Substitutions in a minibinder against glucose-6-phosphate 1-dehydrogenase

The binder covers a surface of gammaproteobacterial glucose-6-phosphate 1-dehydrogenase where an exposed β-strand edge runs beside a largely hydrophobic helical patch with charged residues at its rim. All structures and outcomes here are computed, not measured, with binding judged from models of the complex.

Target sequence: MNIENCCIVIFGASGDLTFRKLIPALYNLHKVGRLGEHFSVLGVARTELSDEQFRAKMRDALIKFENASGETLDEFCSHLYYQAVNTSDALDYVKLLPRLDNLHDKYGSAGNTLYYLSTPPSLYGVIQNAWQHTA

Starting binder, 69 residues: MLRYTKTEVTPTEVLFLIEGTNVELRIRREGGVRYASVITDDESLSKDFFRRAFDLAFQLRNDPNLRFA

In the starting model, the binder's fourth strand pairs with target T113, Y115 and L117. Its helix lays F50, F54 and F58 against the hydrophobic patch, while binder K47 and D55 form salt bridges with target E66 and R34, respectively. Each mutant is made from, and compared with, the best design so far, called the parent. Residues belong to the binder unless marked as the target's.

(1) K47H + N62P is predicted to yield a far looser binder. In the parent, helix residue K47 lies against target K21 and pairs with target E66, while N62 only grazes target N2. Histidine, shorter and mostly neutral, probably cannot keep the salt bridge, and proline may disturb the helix. The mutant cannot be placed reliably on the target, so both explanations are inferences.

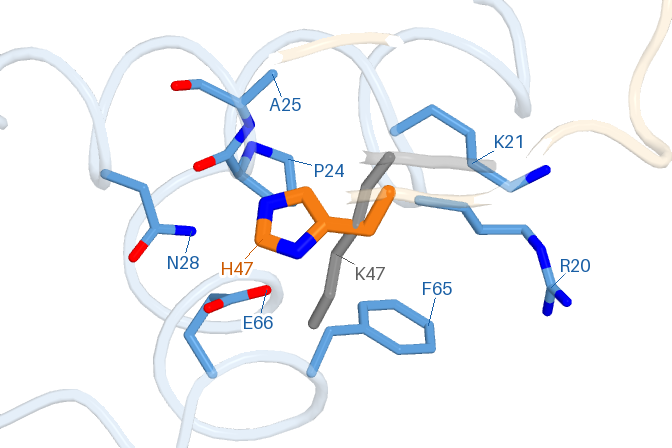
K47H beside target K21 and E66, with the old side chain gray, the new one orange and target residues blue. Throughout, dashed lines are the polar contacts of just the one model drawn; the text counts only contacts that most of the models share.

(2) In models of the complex, F58K + Q59L binds less favorably than the parent. F58 sits among target I3, C6, I8 and L114, whereas its helix neighbor Q59 hardly reaches target R34. The mutant's placement is uncertain, but a charge in this nonpolar cluster is a likely cost.

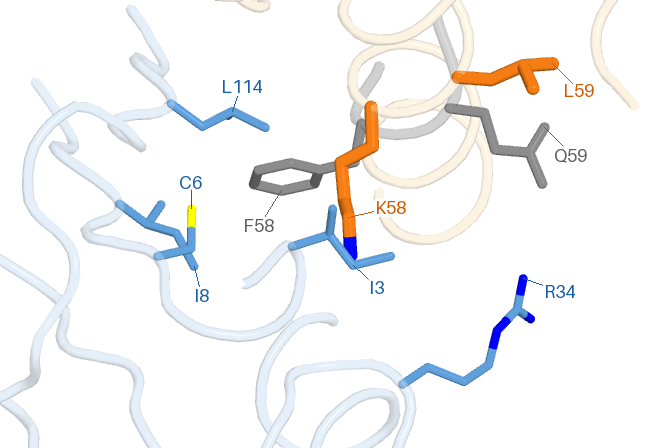
F58K + Q59L with target I3, C6, I8, R34 and L114.

(3) A36I + F50W pushes predicted binding upward, and the mutant becomes the parent. On the strand, I36 keeps the backbone hydrogen bonds to target T113 and Y115 and still rests on target L114. On the helix, W50 retains target K21, L22 and Y116 but leaves target L17. Larger nonpolar side chains may fill these sites better, though neither substitution can be credited alone.

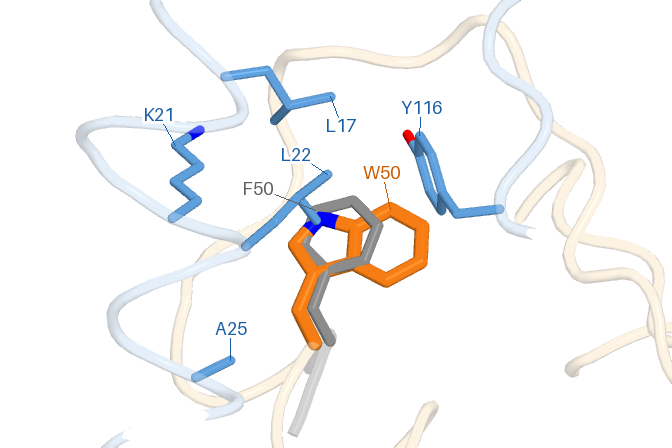
F50W among target L17, K21, L22 and Y116.

(4) The binder with R28L + S37Q is predicted to underperform the parent. R28, on the third strand, hydrogen-bonds to target Q128, which leucine cannot do, and position 37 makes only marginal contact before and after. K47 gains a hydrogen bond to the backbone of target F65, but I36 loses its pairing with target T113 and F54 leaves target L114. The losses appear to outweigh the gains.

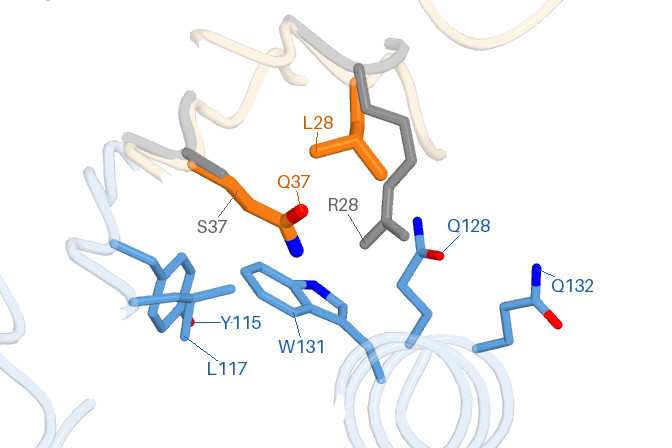
R28L + S37Q near target Y115, L117 and Q128.

(5) The computed effect of V33I + T40L on binding is unfavorable. At one end of the pairing strand, I33 settles against target G111, which valine only brushes. At the other, L40 keeps threonine's contacts with target Y116 and L117 and adds target L17. These added contacts do not explain the decline.

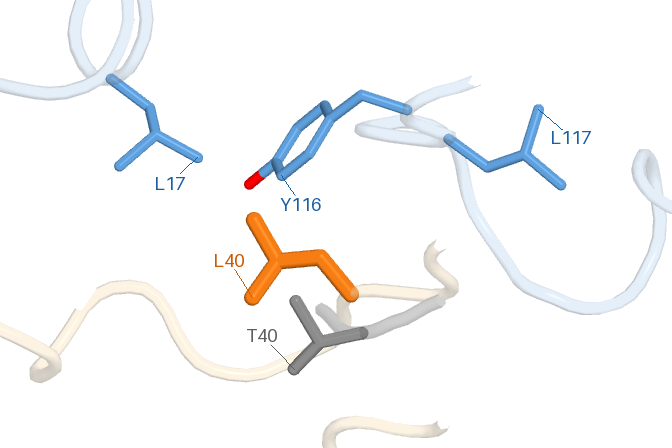
T40L beside target L17, Y116 and L117.

(6) With E43W + L45E, predicted binding goes sharply down. Both loop residues hydrogen-bond to target K21 through their backbones in the parent, and the mutant has no dependable binding position. The new side chains may alter the loop shape that presents those backbone groups.

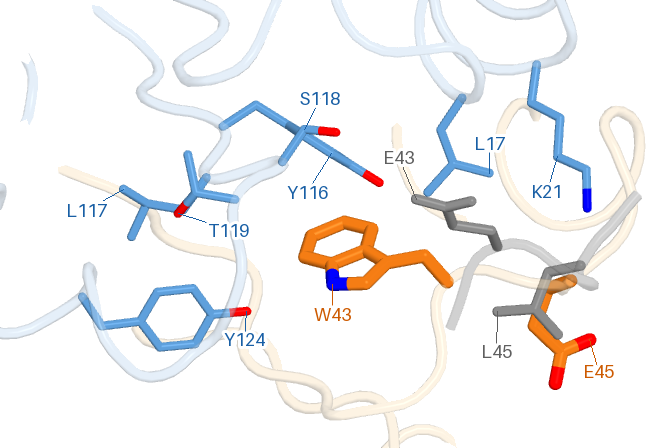
E43W + L45E near target K21, S118 and T119.

(7) D41H + W50S is expected to yield a far looser binder. Loop residue D41 scarcely meets target S118, whereas W50 lies against target K21, L22 and Y116. No reliable complex emerges. Exchanging a large ring for small, polar serine is the likelier cause, although a role for D41H is not excluded.

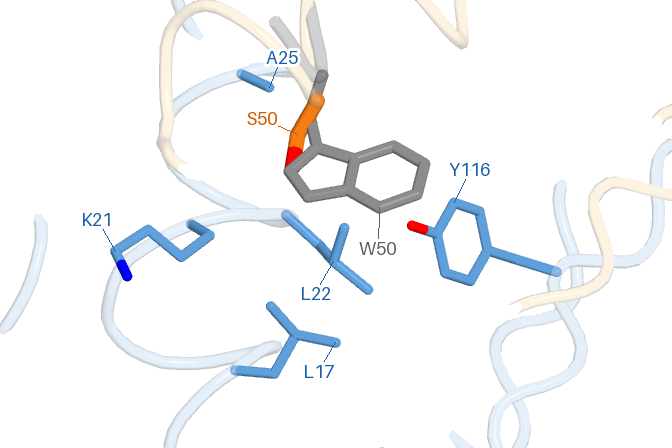
W50S among target K21, L22 and Y116.

(8) In the modelled complex, F58L + R61M binds far more favorably than the parent and replaces it. L58 keeps target L114 but gives up phenylalanine's contacts with target C6, I8 and L35. M61 rests against target C6, N112 and T113, which arginine only skims, and binder R34 gains backbone hydrogen bonds with target N112 and T113. A smaller residue at 58 and an uncharged one at 61 may together let the helix end settle and the strand pairing extend.

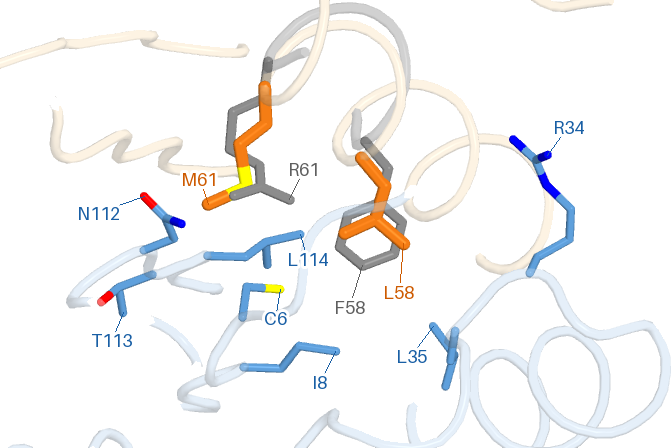
F58L + R61M with target C6, I8, N112, T113 and L114.

(9) R51I + D55K pushes predicted binding steeply downward. In the parent helix, R51 lies on target A25 and L29, and D55 forms the salt bridge with target R34. The mutant's position is unresolved, but lysine at 55 would plausibly turn that attraction into repulsion.

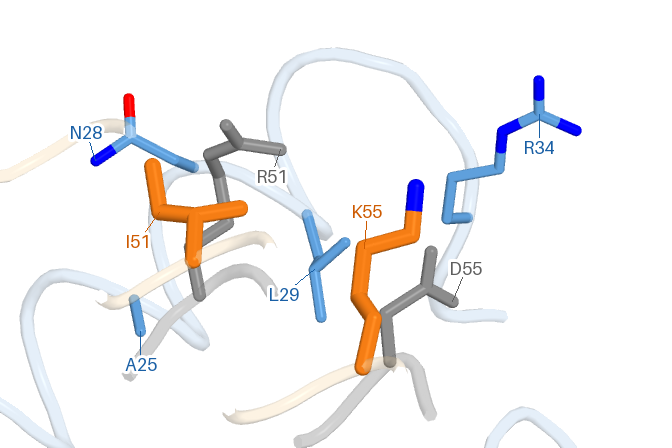
R51I + D55K facing target A25, L29 and R34.

(10) The binder with V33K + R51V is predicted to outbind the parent and is carried forward. K33 keeps the contact with target G111, and V51 keeps those with target A25 and L29. Nearby, K47 gains target A25 while W50 leaves target K21. Compact, nonpolar valine may suit its site better than arginine, but the similar contacts leave the source of the gain unclear. Tolerance of valine here also points to D55K as the main liability in mutant 9.

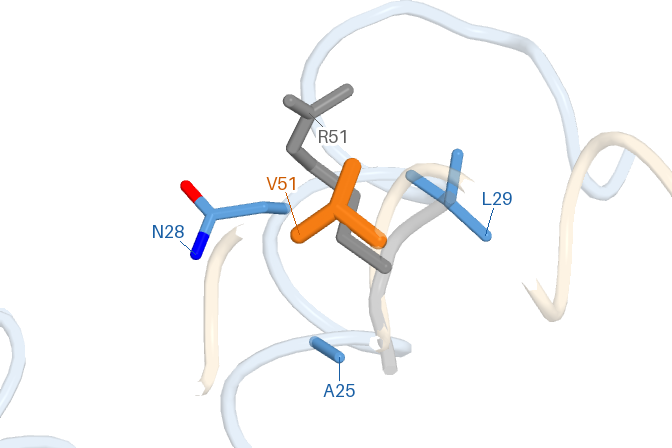
R51V beside target A25, N28 and L29.

(11) The predicted effect of I36Y + L58V is strongly unfavorable. Y36 stays on target L114 but loses its backbone bond to target T113, and binder R34 loses its bonds to target N112 and T113. V58 contacts target I3 in place of target L114. Tyrosine may be too bulky for close strand pairing, and valine too short to stand in for leucine.

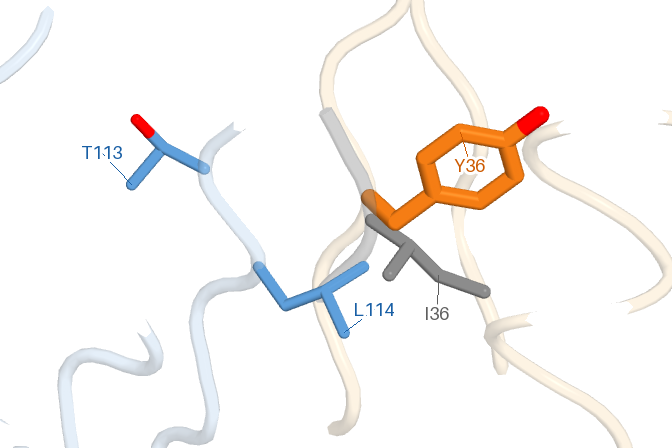
I36Y against target T113 and L114.

(12) With Y35R + F54I, computed binding goes down. On the strand, R35 meets target Y115 more fully than tyrosine does. On the helix, F54 spans target L22, A25, L26, L114 and Y116, while I54 reaches only target L26 and L29. Losing the ring that bridges the target's helix and strand probably dominates.

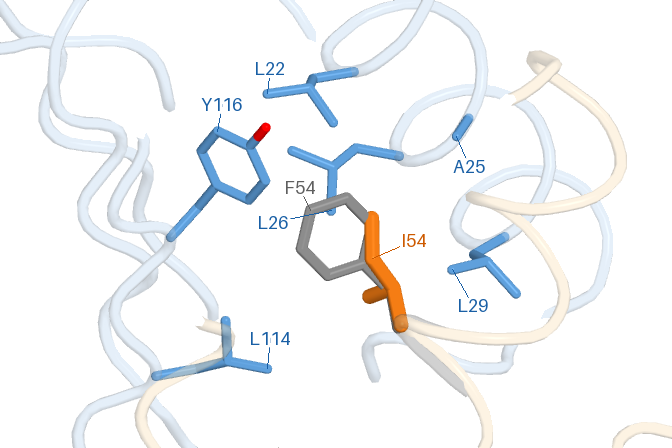
F54I among target L22, L26, L29, L114 and Y116.

(13) K33N + R34H yields a binder predicted to be about equivalent to the parent, which is retained. N33 still rests on target G111. H34 keeps the backbone pairing with target T113 and trades a bond to target N112 for one to target G111. Reliance on the backbone may explain the tolerance at this end of the strand.

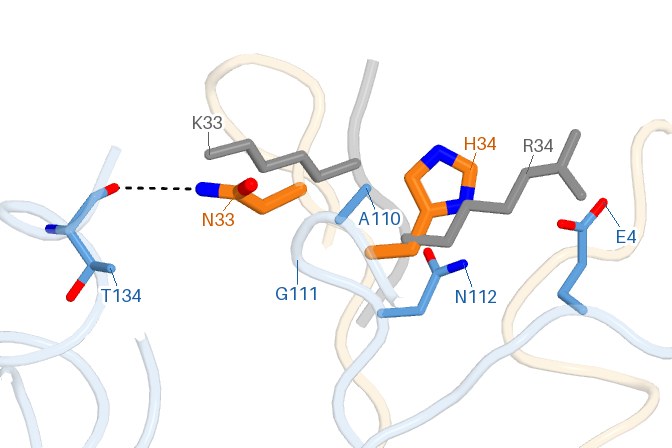
K33N + R34H near target A110, G111 and N112.

(14) In models of the complex, K33E + N62D binds less favorably than the parent. E33 keeps target G111, position 62 shifts from target E4 to target I3, and V38 leaves target L114. Added negative charge near target E4 is a possible cause, though the contacts do not establish it.

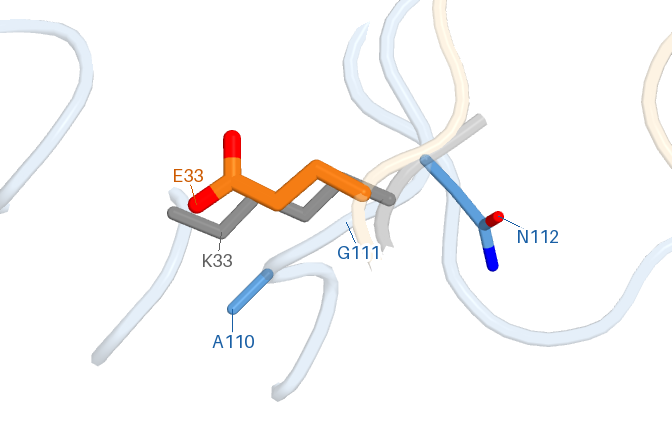
K33E beside target A110, G111 and N112.

(15) L45F + F54V pushes modelled binding far downward. F45 preserves the loop's backbone bond to target K21. V54 touches target L29 and Y116 but loses target L22, A25, L26 and L114, and T40 no longer pairs with target L117. As in mutant 12, a smaller side chain at 54 seems to underfill the center of the interface.

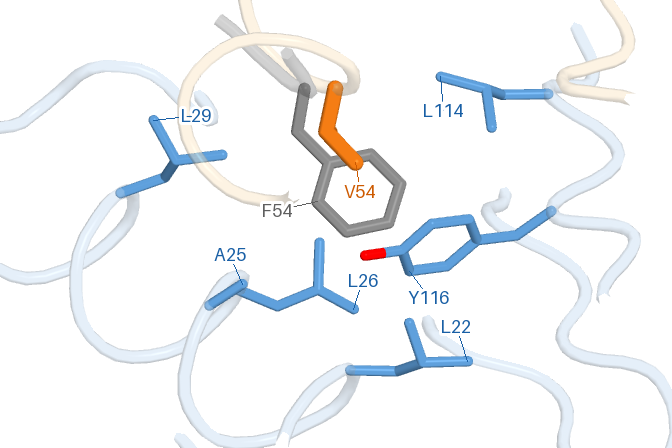
F54V among target L22, L26, L29, L114 and Y116.

(16) The binder with W50F + N62S is expected to underperform the parent. F50 gains target L17 and K21 but loses target Y116, and S62 largely withdraws from target E4. Binder R34 also loses its backbone bonds to target N112 and T113. Together with mutant 3, this suggests a preference for tryptophan at 50, although neither comparison isolates it.

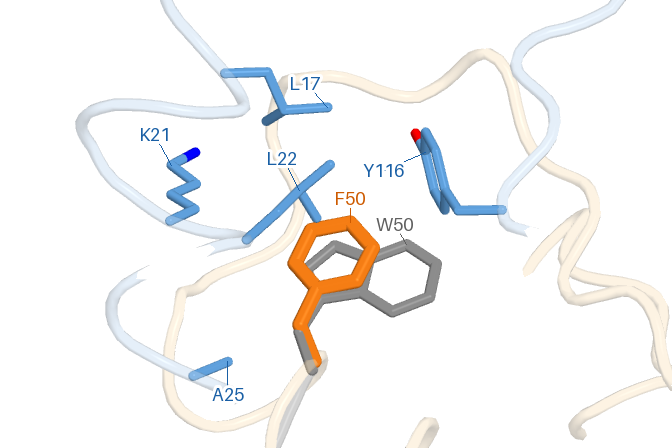
W50F among target L17, K21, L22 and Y116.

(17) The computed effect of R34L + A57G is strongly unfavorable. L34 lacks arginine's backbone bonds to target N112 and T113, I36 also loses target T113, and K33 moves from target G111 to target Y115 and W131. Position 57 has little target contact in either form. Glycine may destabilize the helix, or leucine may unseat the strand end.

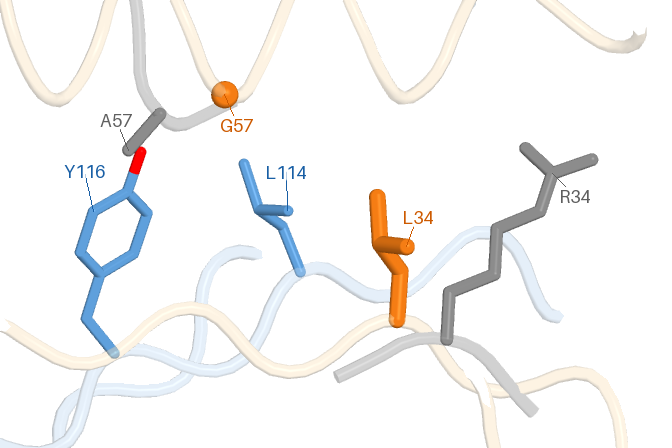
R34L + A57G near target L114 and Y116, with the old binder overlaid on the new pose.

(18) With I39K + E43L, predicted binding goes down. Strand residue I39 covers target L117 and Y124, but lysine retains only the latter, and V38 leaves target L114. L43 keeps the loop's backbone bond to target K21. A branched nonpolar residue at 39 probably suits this leucine and tyrosine surface better than a charged one.

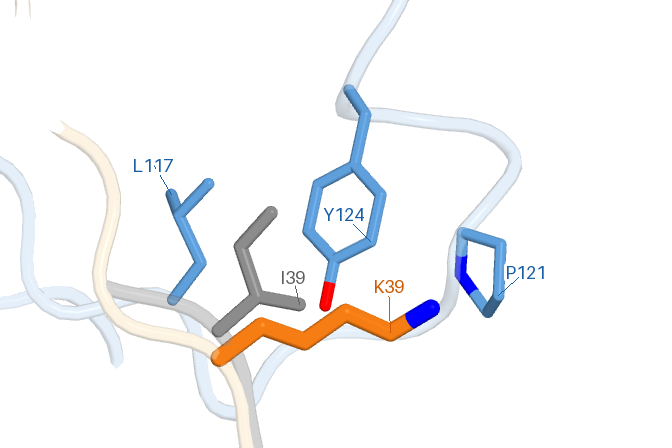
I39K beside target L117, P121 and Y124.

(19) V38F + F54M is predicted to yield a looser binder. V38 pairs with target Y115 and L117, whereas F38 pairs with target Y116 and T119, and T40 loses its bond to target L117. M54 stays on the target helix but exchanges target L114 and Y116 for target L117. Added bulk at 38 and loss of the ring at 54 may together shift the strand register.

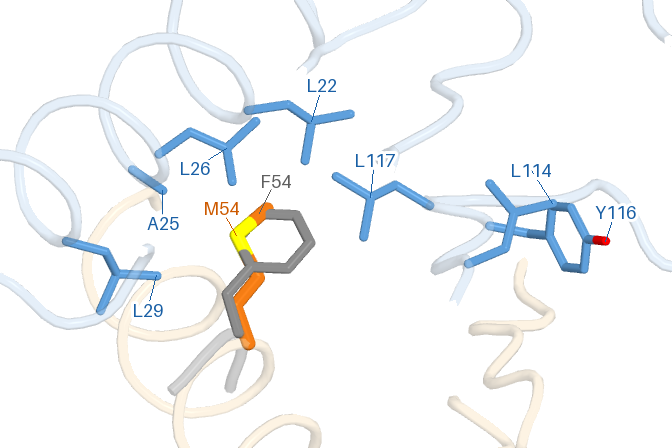
F54M among target L22, L26, L114, Y116 and L117.

The best design is mutant 10, which carries V33K + A36I + F50W + R51V + F58L + R61M. Its interface is modelled with confidence, and it is predicted to bind far better than the starting binder.

Final sequence: MLRYTKTEVTPTEVLFLIEGTNVELRIRREGGKRYISVITDDESLSKDFWVRAFDLALQLMNDPNLRFA

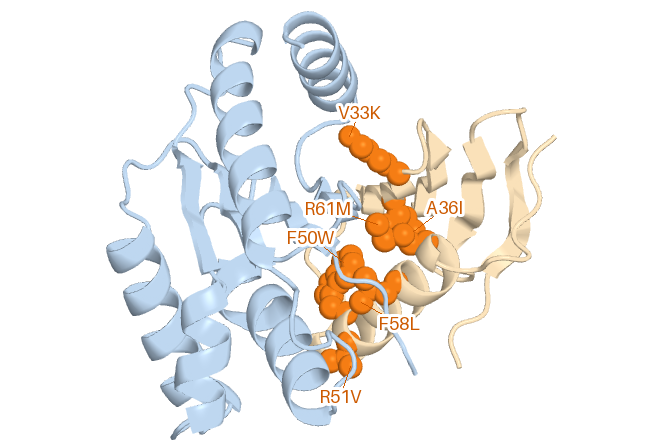
The final complex, with the target pale blue, the binder pale orange and side chains that differ from the start as orange spheres.

The predictions favor a binder whose strand, from position 34 to 40, pairs with the target edge from T113 to L117. Medium-sized, branched nonpolar residues suit positions 36, 38 and 39, while position 33 accepts lysine or asparagine. On the helix, the models favor tryptophan at 50 and phenylalanine at 54 to bridge the target's helix and strand, with valine at 51, leucine at 58 and methionine at 61 around them. At the rim, they favor a positive residue at 47 facing target E66, a negative one at 55 facing target R34, and a loop that offers the backbone of 43 and 45 to target K21.

Because the substitutions come in pairs, these individual preferences remain inferences. The predictions argue against aromatic bulk at 36 or 38, smaller residues at 50 or 54, lysine at 39, 55 or 58, acidic residues at 33 and 62 together, and glycine or proline in the helix. Extra contacts alone do not reliably improve predicted binding, which fares best when the nonpolar side chains fit and the strands stay in register.